Designing a nanobody against a coral Pim-2-like kinase

A phenylalanine on one of the target's helices lies against three aromatic side chains of the starting nanobody, in a site that mixes hydrophobic and charged residues. The target is a serine/threonine-protein kinase pim-2-like from Scleractinia, possibly just one domain of it.

Target sequence: MTPFPGAKIYSAPEALTGNQTVKVDVYSFGVLLCEICIGKLPDPERRTQQVFMVTNRVIRALIRGCLHPDPTARPSMADIIRELEKGV

Starting nanobody: QVQLQESGGGLVQAGGSLRLSCAASGYTVSTNSMGWYRQAPGKEREFVAAINSRGNTLYADSVKGRFTISRDNAKNTVYLQMNSLKPEDTAVYYCAAFTSGGTFSLYWGQGTQVTVSS

The predicted pose of the binder on its target:
Amino acid sequence: MTPFPGAKIYSAPEALTGNQTVKVDVYSFGVLLCEICIGKLPDPERRTQQVFMVTNRVIRALIRGCLHPDPTARPSMADIIRELEKGV
Amino acid sequence: QVQLQESGGGLVQAGGSLRLSCAASGYTVSTNSMGWYRQAPGKEREFVAAINSRGNTLYADSVKGRFTISRDNAKNTVYLQMNSLKPEDTAVYYCAAFTSGGTFSLYWGQGTQVTVSS
Repeated sequence: MTPFPGAKIYSAPEALTGNQTVKVDVYSFGVLLCEICIGKLPDPERRTQQVFMVTNRVIRALIRGCLHPDPTARPSMADIIRELEKGV
Repeated sequence: QVQLQESGGGLVQAGGSLRLSCAASGYTVSTNSMGWYRQAPGKEREFVAAINSRGNTLYADSVKGRFTISRDNAKNTVYLQMNSLKPEDTAVYYCAAFTSGGTFSLYWGQGTQVTVSS
């Protein structure tokens, strides 16, 4: 069983080393949010550039939080949903 | 107006299968991203699966290999095929529509109950 190749473009860095918590899903969701906002396929080599293309400051900050290198610094999925429901 | 209607939930034995459907109106499935989330009693809503406009899919680790998200652009509908169901999959399942433009918007359906008995 191998992961779908396109799925790696959403993967948290620690998922590649076998350290998997629910926070890997938060990272992947952050990548998805960025893709939705900018309309471009995620590029792991251009992550910072793509995040800067997100013009809404509140959404950009949320995405940066989701993509934090330290999984413990990332928001919970509940926090993310609550922010999005505020209509940002 | 975006409206999302989930269907296909129900009671199923552990190891069984269900297929959820999410029919969309006011929103074009083929050019946008769609997702599935779930919320078990007393727990926070969690991500399950998503599909983008290019057909690329993303799954939560807890459902990989058991759940498949797909879409039918002609019916403007997104599906979640759930196989090898476990009692911990018991939850209300919500379809979600994500829109972009200048601002991000998130729309939810009303949910469909899935109950997996042991």

Every structure and outcome here is computed, and none is measured in a laboratory. Numbering runs sequentially along each chain, without an antibody scheme. Each trial mutates the parent sequence, meaning the best design so far.

1. Q: Is the Asn56→Ala/Leu58→Asn variant a poorer binder than the parent sequence? A: Yes, it is predicted to be poorer. In the parent's CDR2, Leu58 rests on the target's Tyr10, Ser28 and Leu32, while Asn56 only grazes the surface. The variant has no reliable pose. A polar amide may suit that largely hydrophobic patch badly, though either mutation could be responsible.

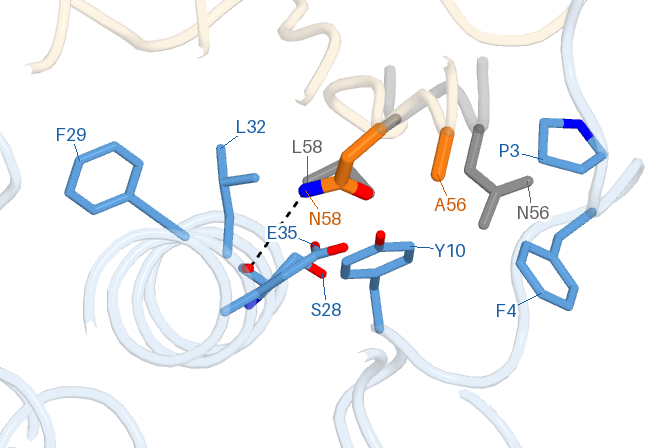
Asn56→Ala/Leu58→Asn near the target's Tyr10, Ser28 and Leu32, with old side chains gray, new ones orange and target residues blue. The close-ups each come from a single predicted structure, whose polar contacts are dashed; some don't hold up in repeat predictions, and the text doesn't count them.

2. Q: Ala50→Ser makes a better binder: agree or disagree? A: Disagree; it is predicted to bind worse. Ala50 in CDR2 lightly touches the target's Leu32, and the serine variant cannot be placed with confidence. A hydroxyl beside leucine may lack a hydrogen-bonding partner, but so faint a contact explains little.

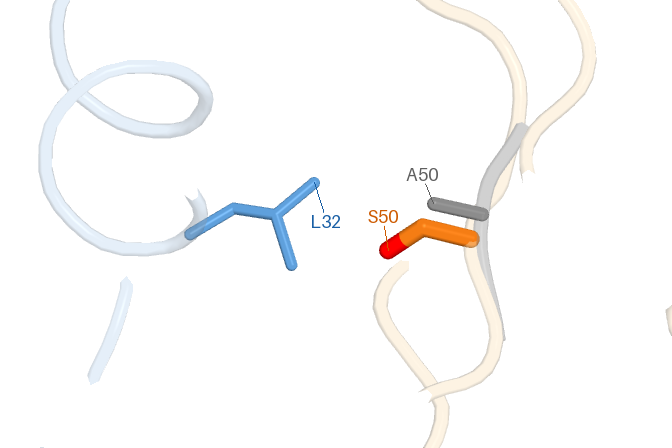
Ala50→Ser beside the target's Leu32.

3. Q: How does Asn52→Thr/Phe104→Leu compare with the parent sequence in affinity? A: It outperforms the parent in the prediction. In CDR2, position 52 trades a hydrogen bond to the target's Glu35 for packing against it. In CDR3, Leu104 keeps the phenylalanine's contacts with the target's Leu33, Cys37, Ile59 and Leu84, losing Ile36. The binder's Phe98 also reaches Leu33, and its Thr103 meets Val88. Leucine may fit this hydrophobic cluster more easily, but the credit belongs to the pair, and both mutations are kept.

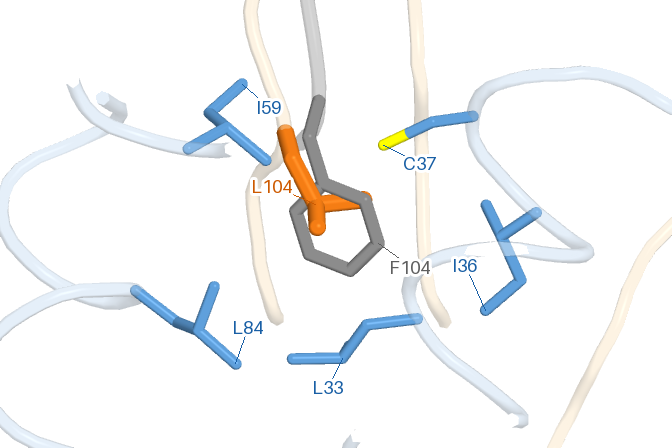
Phe104→Leu among the target's Leu33, Ile36, Cys37, Ile59 and Leu84.

4. Q: Would you expect Phe98→Ile to help the binder engage the target? A: Yes, it should help greatly, by the prediction. This CDR3 residue still lies on the target's Phe29 and Ile36, though no longer on Leu33, and the binder's Leu104 gains a backbone hydrogen bond with the target's Val88. The smaller hydrophobic side chain perhaps lets the loop settle better. Ile98 joins the parent sequence.

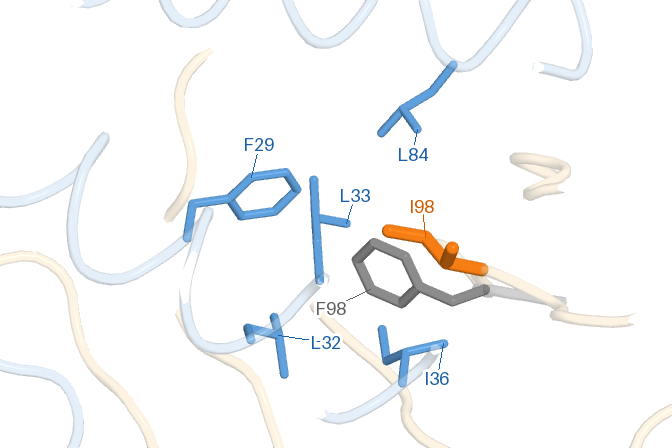
Phe98→Ile with the target's Phe29, Leu33 and Ile36.

5. Q: Would Ser33→Asp/Tyr59→Phe raise or lower binding? A: Lower it sharply, the prediction says. Asp33 in CDR1 touches the target's Ile36 as serine does, while position 59 in CDR2 loses its faint contact with the target's Asp25. The binder's Arg54 also leaves Leu41, and its Gly102 loses a hydrogen bond to the target's Asn56. A charge against isoleucine is a plausible cost, though it is not tested alone.

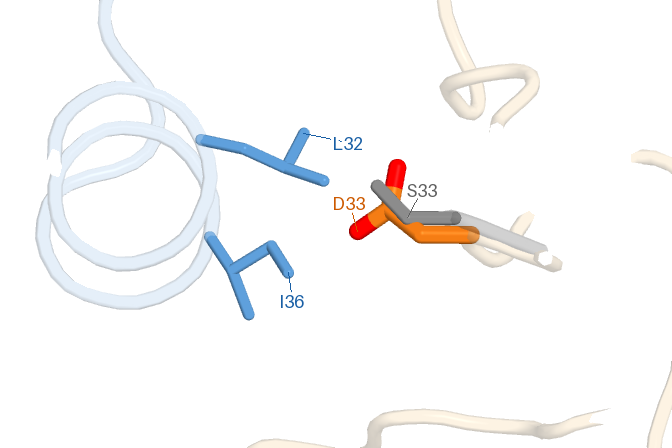
Ser33→Asp next to the target's Leu32 and Ile36.

6. Q: Is Ser33→Asp/Ile98→Pro a poorer binder than the parent sequence? A: Yes, far poorer as modelled. Both parent residues touch the target's Ile36, Ile98 also covers Phe29, and the variant finds no dependable pose. Aspartate again brings charge to a hydrophobic spot, while proline may distort the base of CDR3. Their effects cannot be separated.

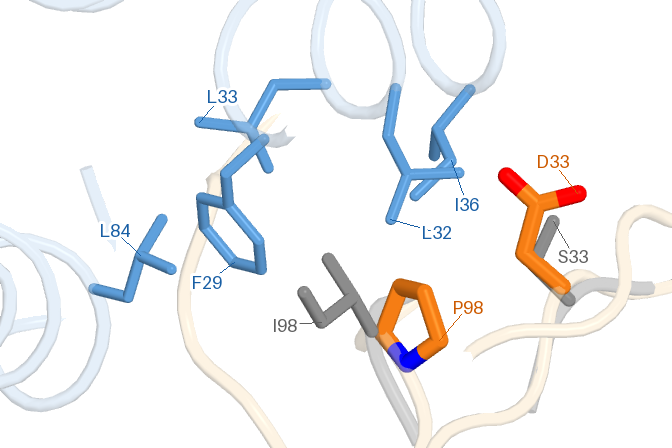
Ser33→Asp/Ile98→Pro laid onto the earlier design's pose, near the target's Phe29 and Ile36.

7. Q: Gly102→Ile/Ser105→Pro improves binding: agree or disagree? A: Disagree; predicted binding is much worse. In the parent's CDR3, the Gly102 backbone hydrogen-bonds to the target's Asn56, and Ser105 skims Leu84 and Gly87. The variant's placement is uncertain. Both mutations restrict the backbone, so they may disturb the loop that presents Leu104.

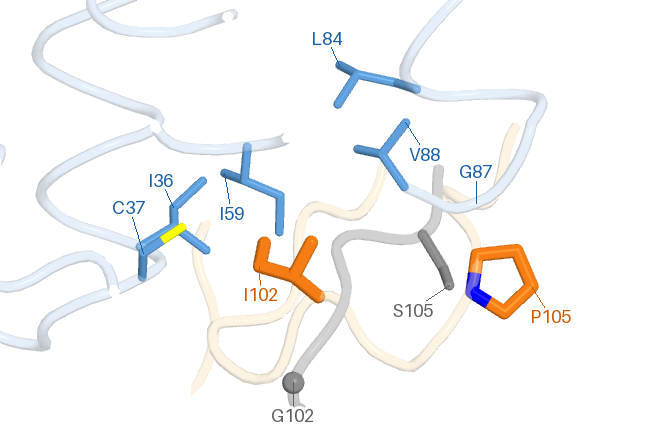
Gly102→Ile/Ser105→Pro overlaid on the earlier design's pose, with the target's Ile59, Leu84, Gly87 and Val88.

8. Q: How does Ser100→Pro measure up to the parent sequence? A: It matches the parent closely in predicted affinity. Proline touches the target's Ile36 just as serine does, although the binder's Leu104 loses its backbone bond with Val88. This point in CDR3 apparently tolerates a rigid ring, and the parent stays unchanged.

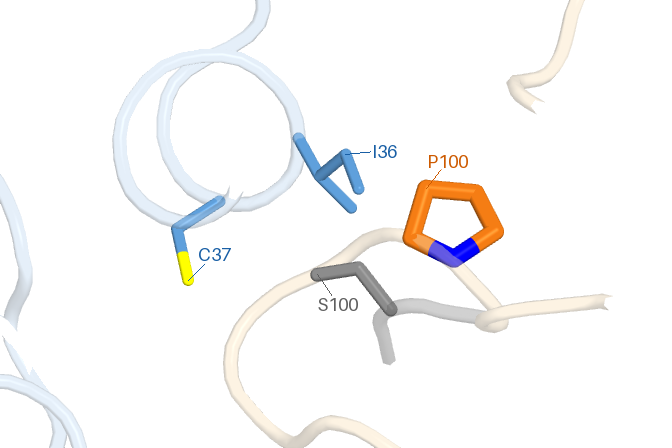
Ser100→Pro by the target's Ile36 and Cys37.

9. Q: Would you expect Leu58→Ala to help? A: No, it is predicted to hinder engagement severely. Alanine keeps the target's Tyr10 but loses Ser28 and Leu32, and a new hydrogen bond from the binder's Thr52 to Glu35 does not compensate. A methyl group is probably too small to cover this patch.

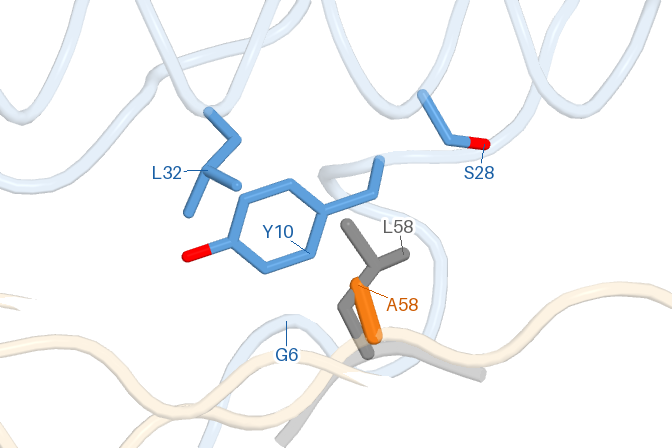
Leu58→Ala facing the target's Tyr10, Ser28 and Leu32.

10. Q: Would Gly102→Arg raise or lower binding? A: Neither; predicted binding is about the same. Glycine's backbone bond to the target's Asn56 dwindles to a glancing contact, while the binder's Ser100 gains a hydrogen bond to the backbone of Ile36. The arginine probably points mostly into solvent, and it is not retained.

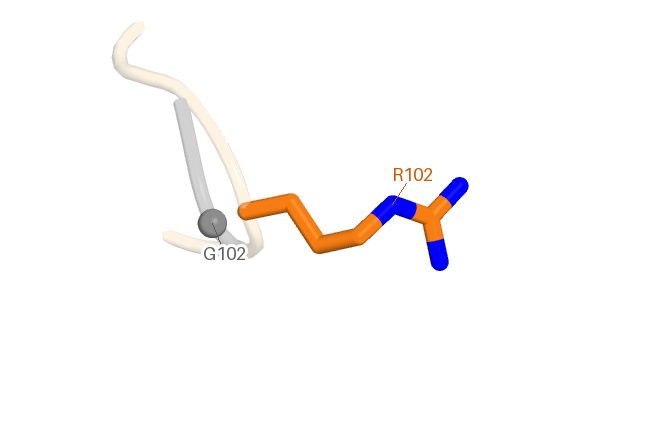
Gly102→Arg, with no target residue close enough to be drawn.

11. Q: Is Leu58→Ile a poorer binder than the parent sequence? A: No, it is predicted to be better. Isoleucine holds the target's Tyr10 and Leu32 and gives up Ser28, so the contacts alone do not explain the gain. The same hydrophobic bulk, branched differently, may fit more snugly. Ile58 is carried forward.

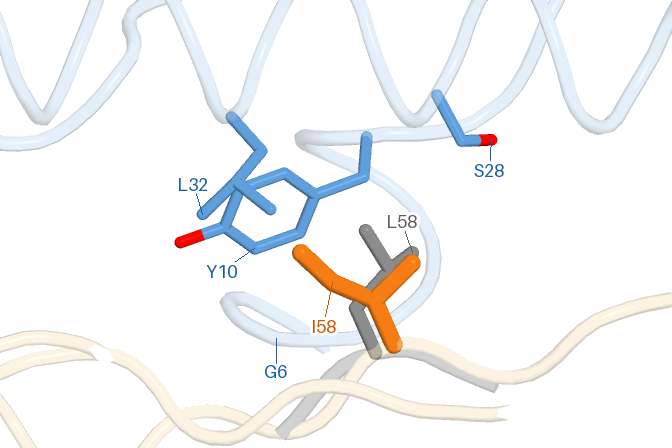
Leu58→Ile against the target's Tyr10, Ser28 and Leu32.

12. Q: Ile58→Arg/Leu104→Trp makes a better binder: agree or disagree? A: Disagree; it is computed to bind far worse, with no trustworthy pose. In the parent, Ile58 covers the target's Tyr10 and Leu32, and Leu104 nestles among Cys37, Ile59 and Leu84. Charge at the first patch, excess bulk at the second, or both could be the cause.

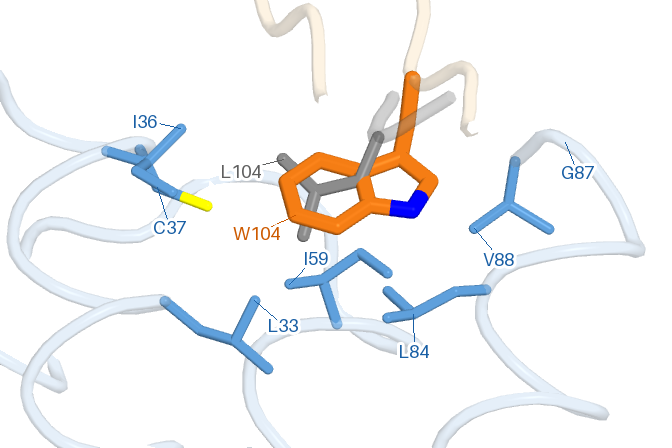
Leu104→Trp amid the target's Leu33, Cys37, Ile59 and Leu84.

13. Q: How does Leu106→Arg compare with the parent sequence? A: It falls far short in predicted affinity. Leu106 in CDR3 lies on the target's Leu84, and with arginine no convincing pose emerges. Although the target's Glu85 is nearby, the position seems to need hydrophobic packing more than an opposite charge.

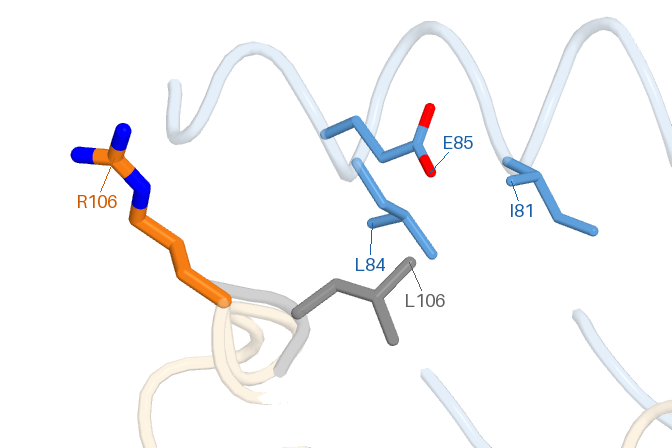
Leu106→Arg superimposed on the earlier design's pose, near the target's Ile81, Leu84 and Glu85.

14. Q: Would you expect Arg54→Asp to help? A: No, it should hinder engagement, as modelled. Arg54 in CDR2 hydrogen-bonds to the backbone of the target's Gly39 and leans on Leu41. Aspartate does neither and sits close to the target's Glu35, where like charges probably repel. The binder's Asp61 also loses a hydrogen bond to Gln20.

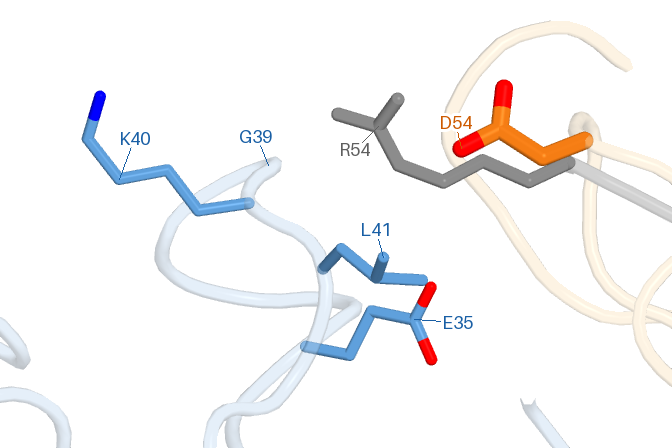
Arg54→Asp with the target's Glu35, Gly39 and Leu41.

15. Q: Would Ser100→Tyr/Leu106→Ile raise or lower binding? A: Raise it, according to the prediction. Where serine touches the target's Ile36, Tyr100 reaches Cys37 and Ile59. Ile106 keeps the contact with the target's Leu84, adds a backbone hydrogen bond to it and also meets Glu85. The binder's Ile98 gains packing on Phe29 and Leu33, and Leu104 on Leu33, while Gly102 loses its bond to the target's Asn56. Fuller hydrophobic coverage may explain the pair's gain, and both mutations are kept.

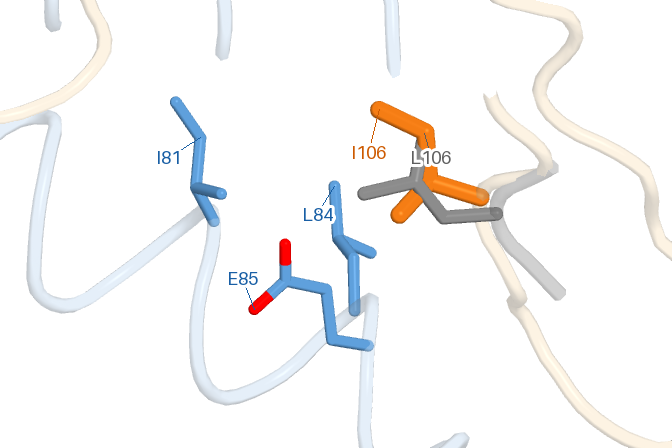
Leu106→Ile beside the target's Ile81, Leu84 and Glu85.

16. Q: Is Ser33→Lys/Ile58→Val a poorer binder than the parent sequence? A: Yes, much poorer in the prediction. Lys33 keeps the target's Ile36 and reaches Glu35 without forming a salt bridge. Val58 keeps Tyr10 but loses Leu32, as alanine does. The shorter side chain, the added charge or both may be at fault.

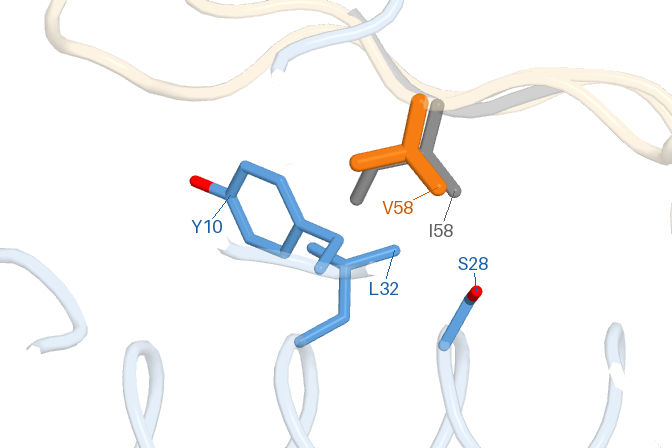
Ile58→Val near the target's Tyr10, Ser28 and Leu32.

The best design overall comes from trial 15 and carries Asn52→Thr/Leu58→Ile/Phe98→Ile/Ser100→Tyr/Phe104→Leu/Leu106→Ile. It is predicted to bind far better than the starting nanobody, with a confidently modelled interface.

Final sequence: QVQLQESGGGLVQAGGSLRLSCAASGYTVSTNSMGWYRQAPGKEREFVAAITSRGNTIYADSVKGRFTISRDNAKNTVYLQMNSLKPEDTAVYYCAAITYGGTLSIYWGQGTQVTVSS

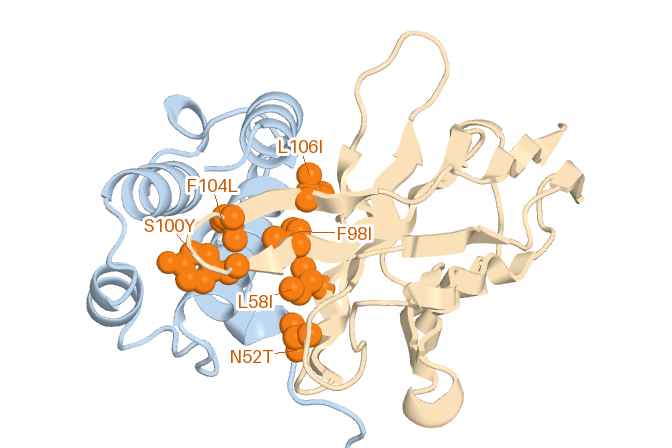
The final complex, with the target pale blue, the binder pale orange and side chains that differ from the start as orange spheres.

What does this target want from a binder? The predictions favor medium-sized aliphatic side chains on its hydrophobic helices: binder Ile58 on the target's Tyr10 and Leu32, Ile98 on Phe29, Leu33 and Ile36, Leu104 among Leu33, Cys37, Ile59 and Leu84, and Ile106 on Leu84. Binder position 100 has room for tyrosine, although its benefit, like those of Thr52, Leu104 and Ile106, is seen only within a pair. The framework's Tyr37, Phe47 and Trp108 add aromatic cover over the target's Phe29, Met77 and Ile81. Charge suits the rim, where the binder's Arg54 and Glu44 form salt bridges with the target's Glu35 and Arg82.

The predictions argue against shrinking binder position 58, or placing serine at 50, aspartate at 54 or arginine at 106. More tentatively, since they appear only in pairs, they also disfavor charge at 33, polar side chains at 58, tryptophan at 104, isoleucine at 102 and proline at 98 or 105.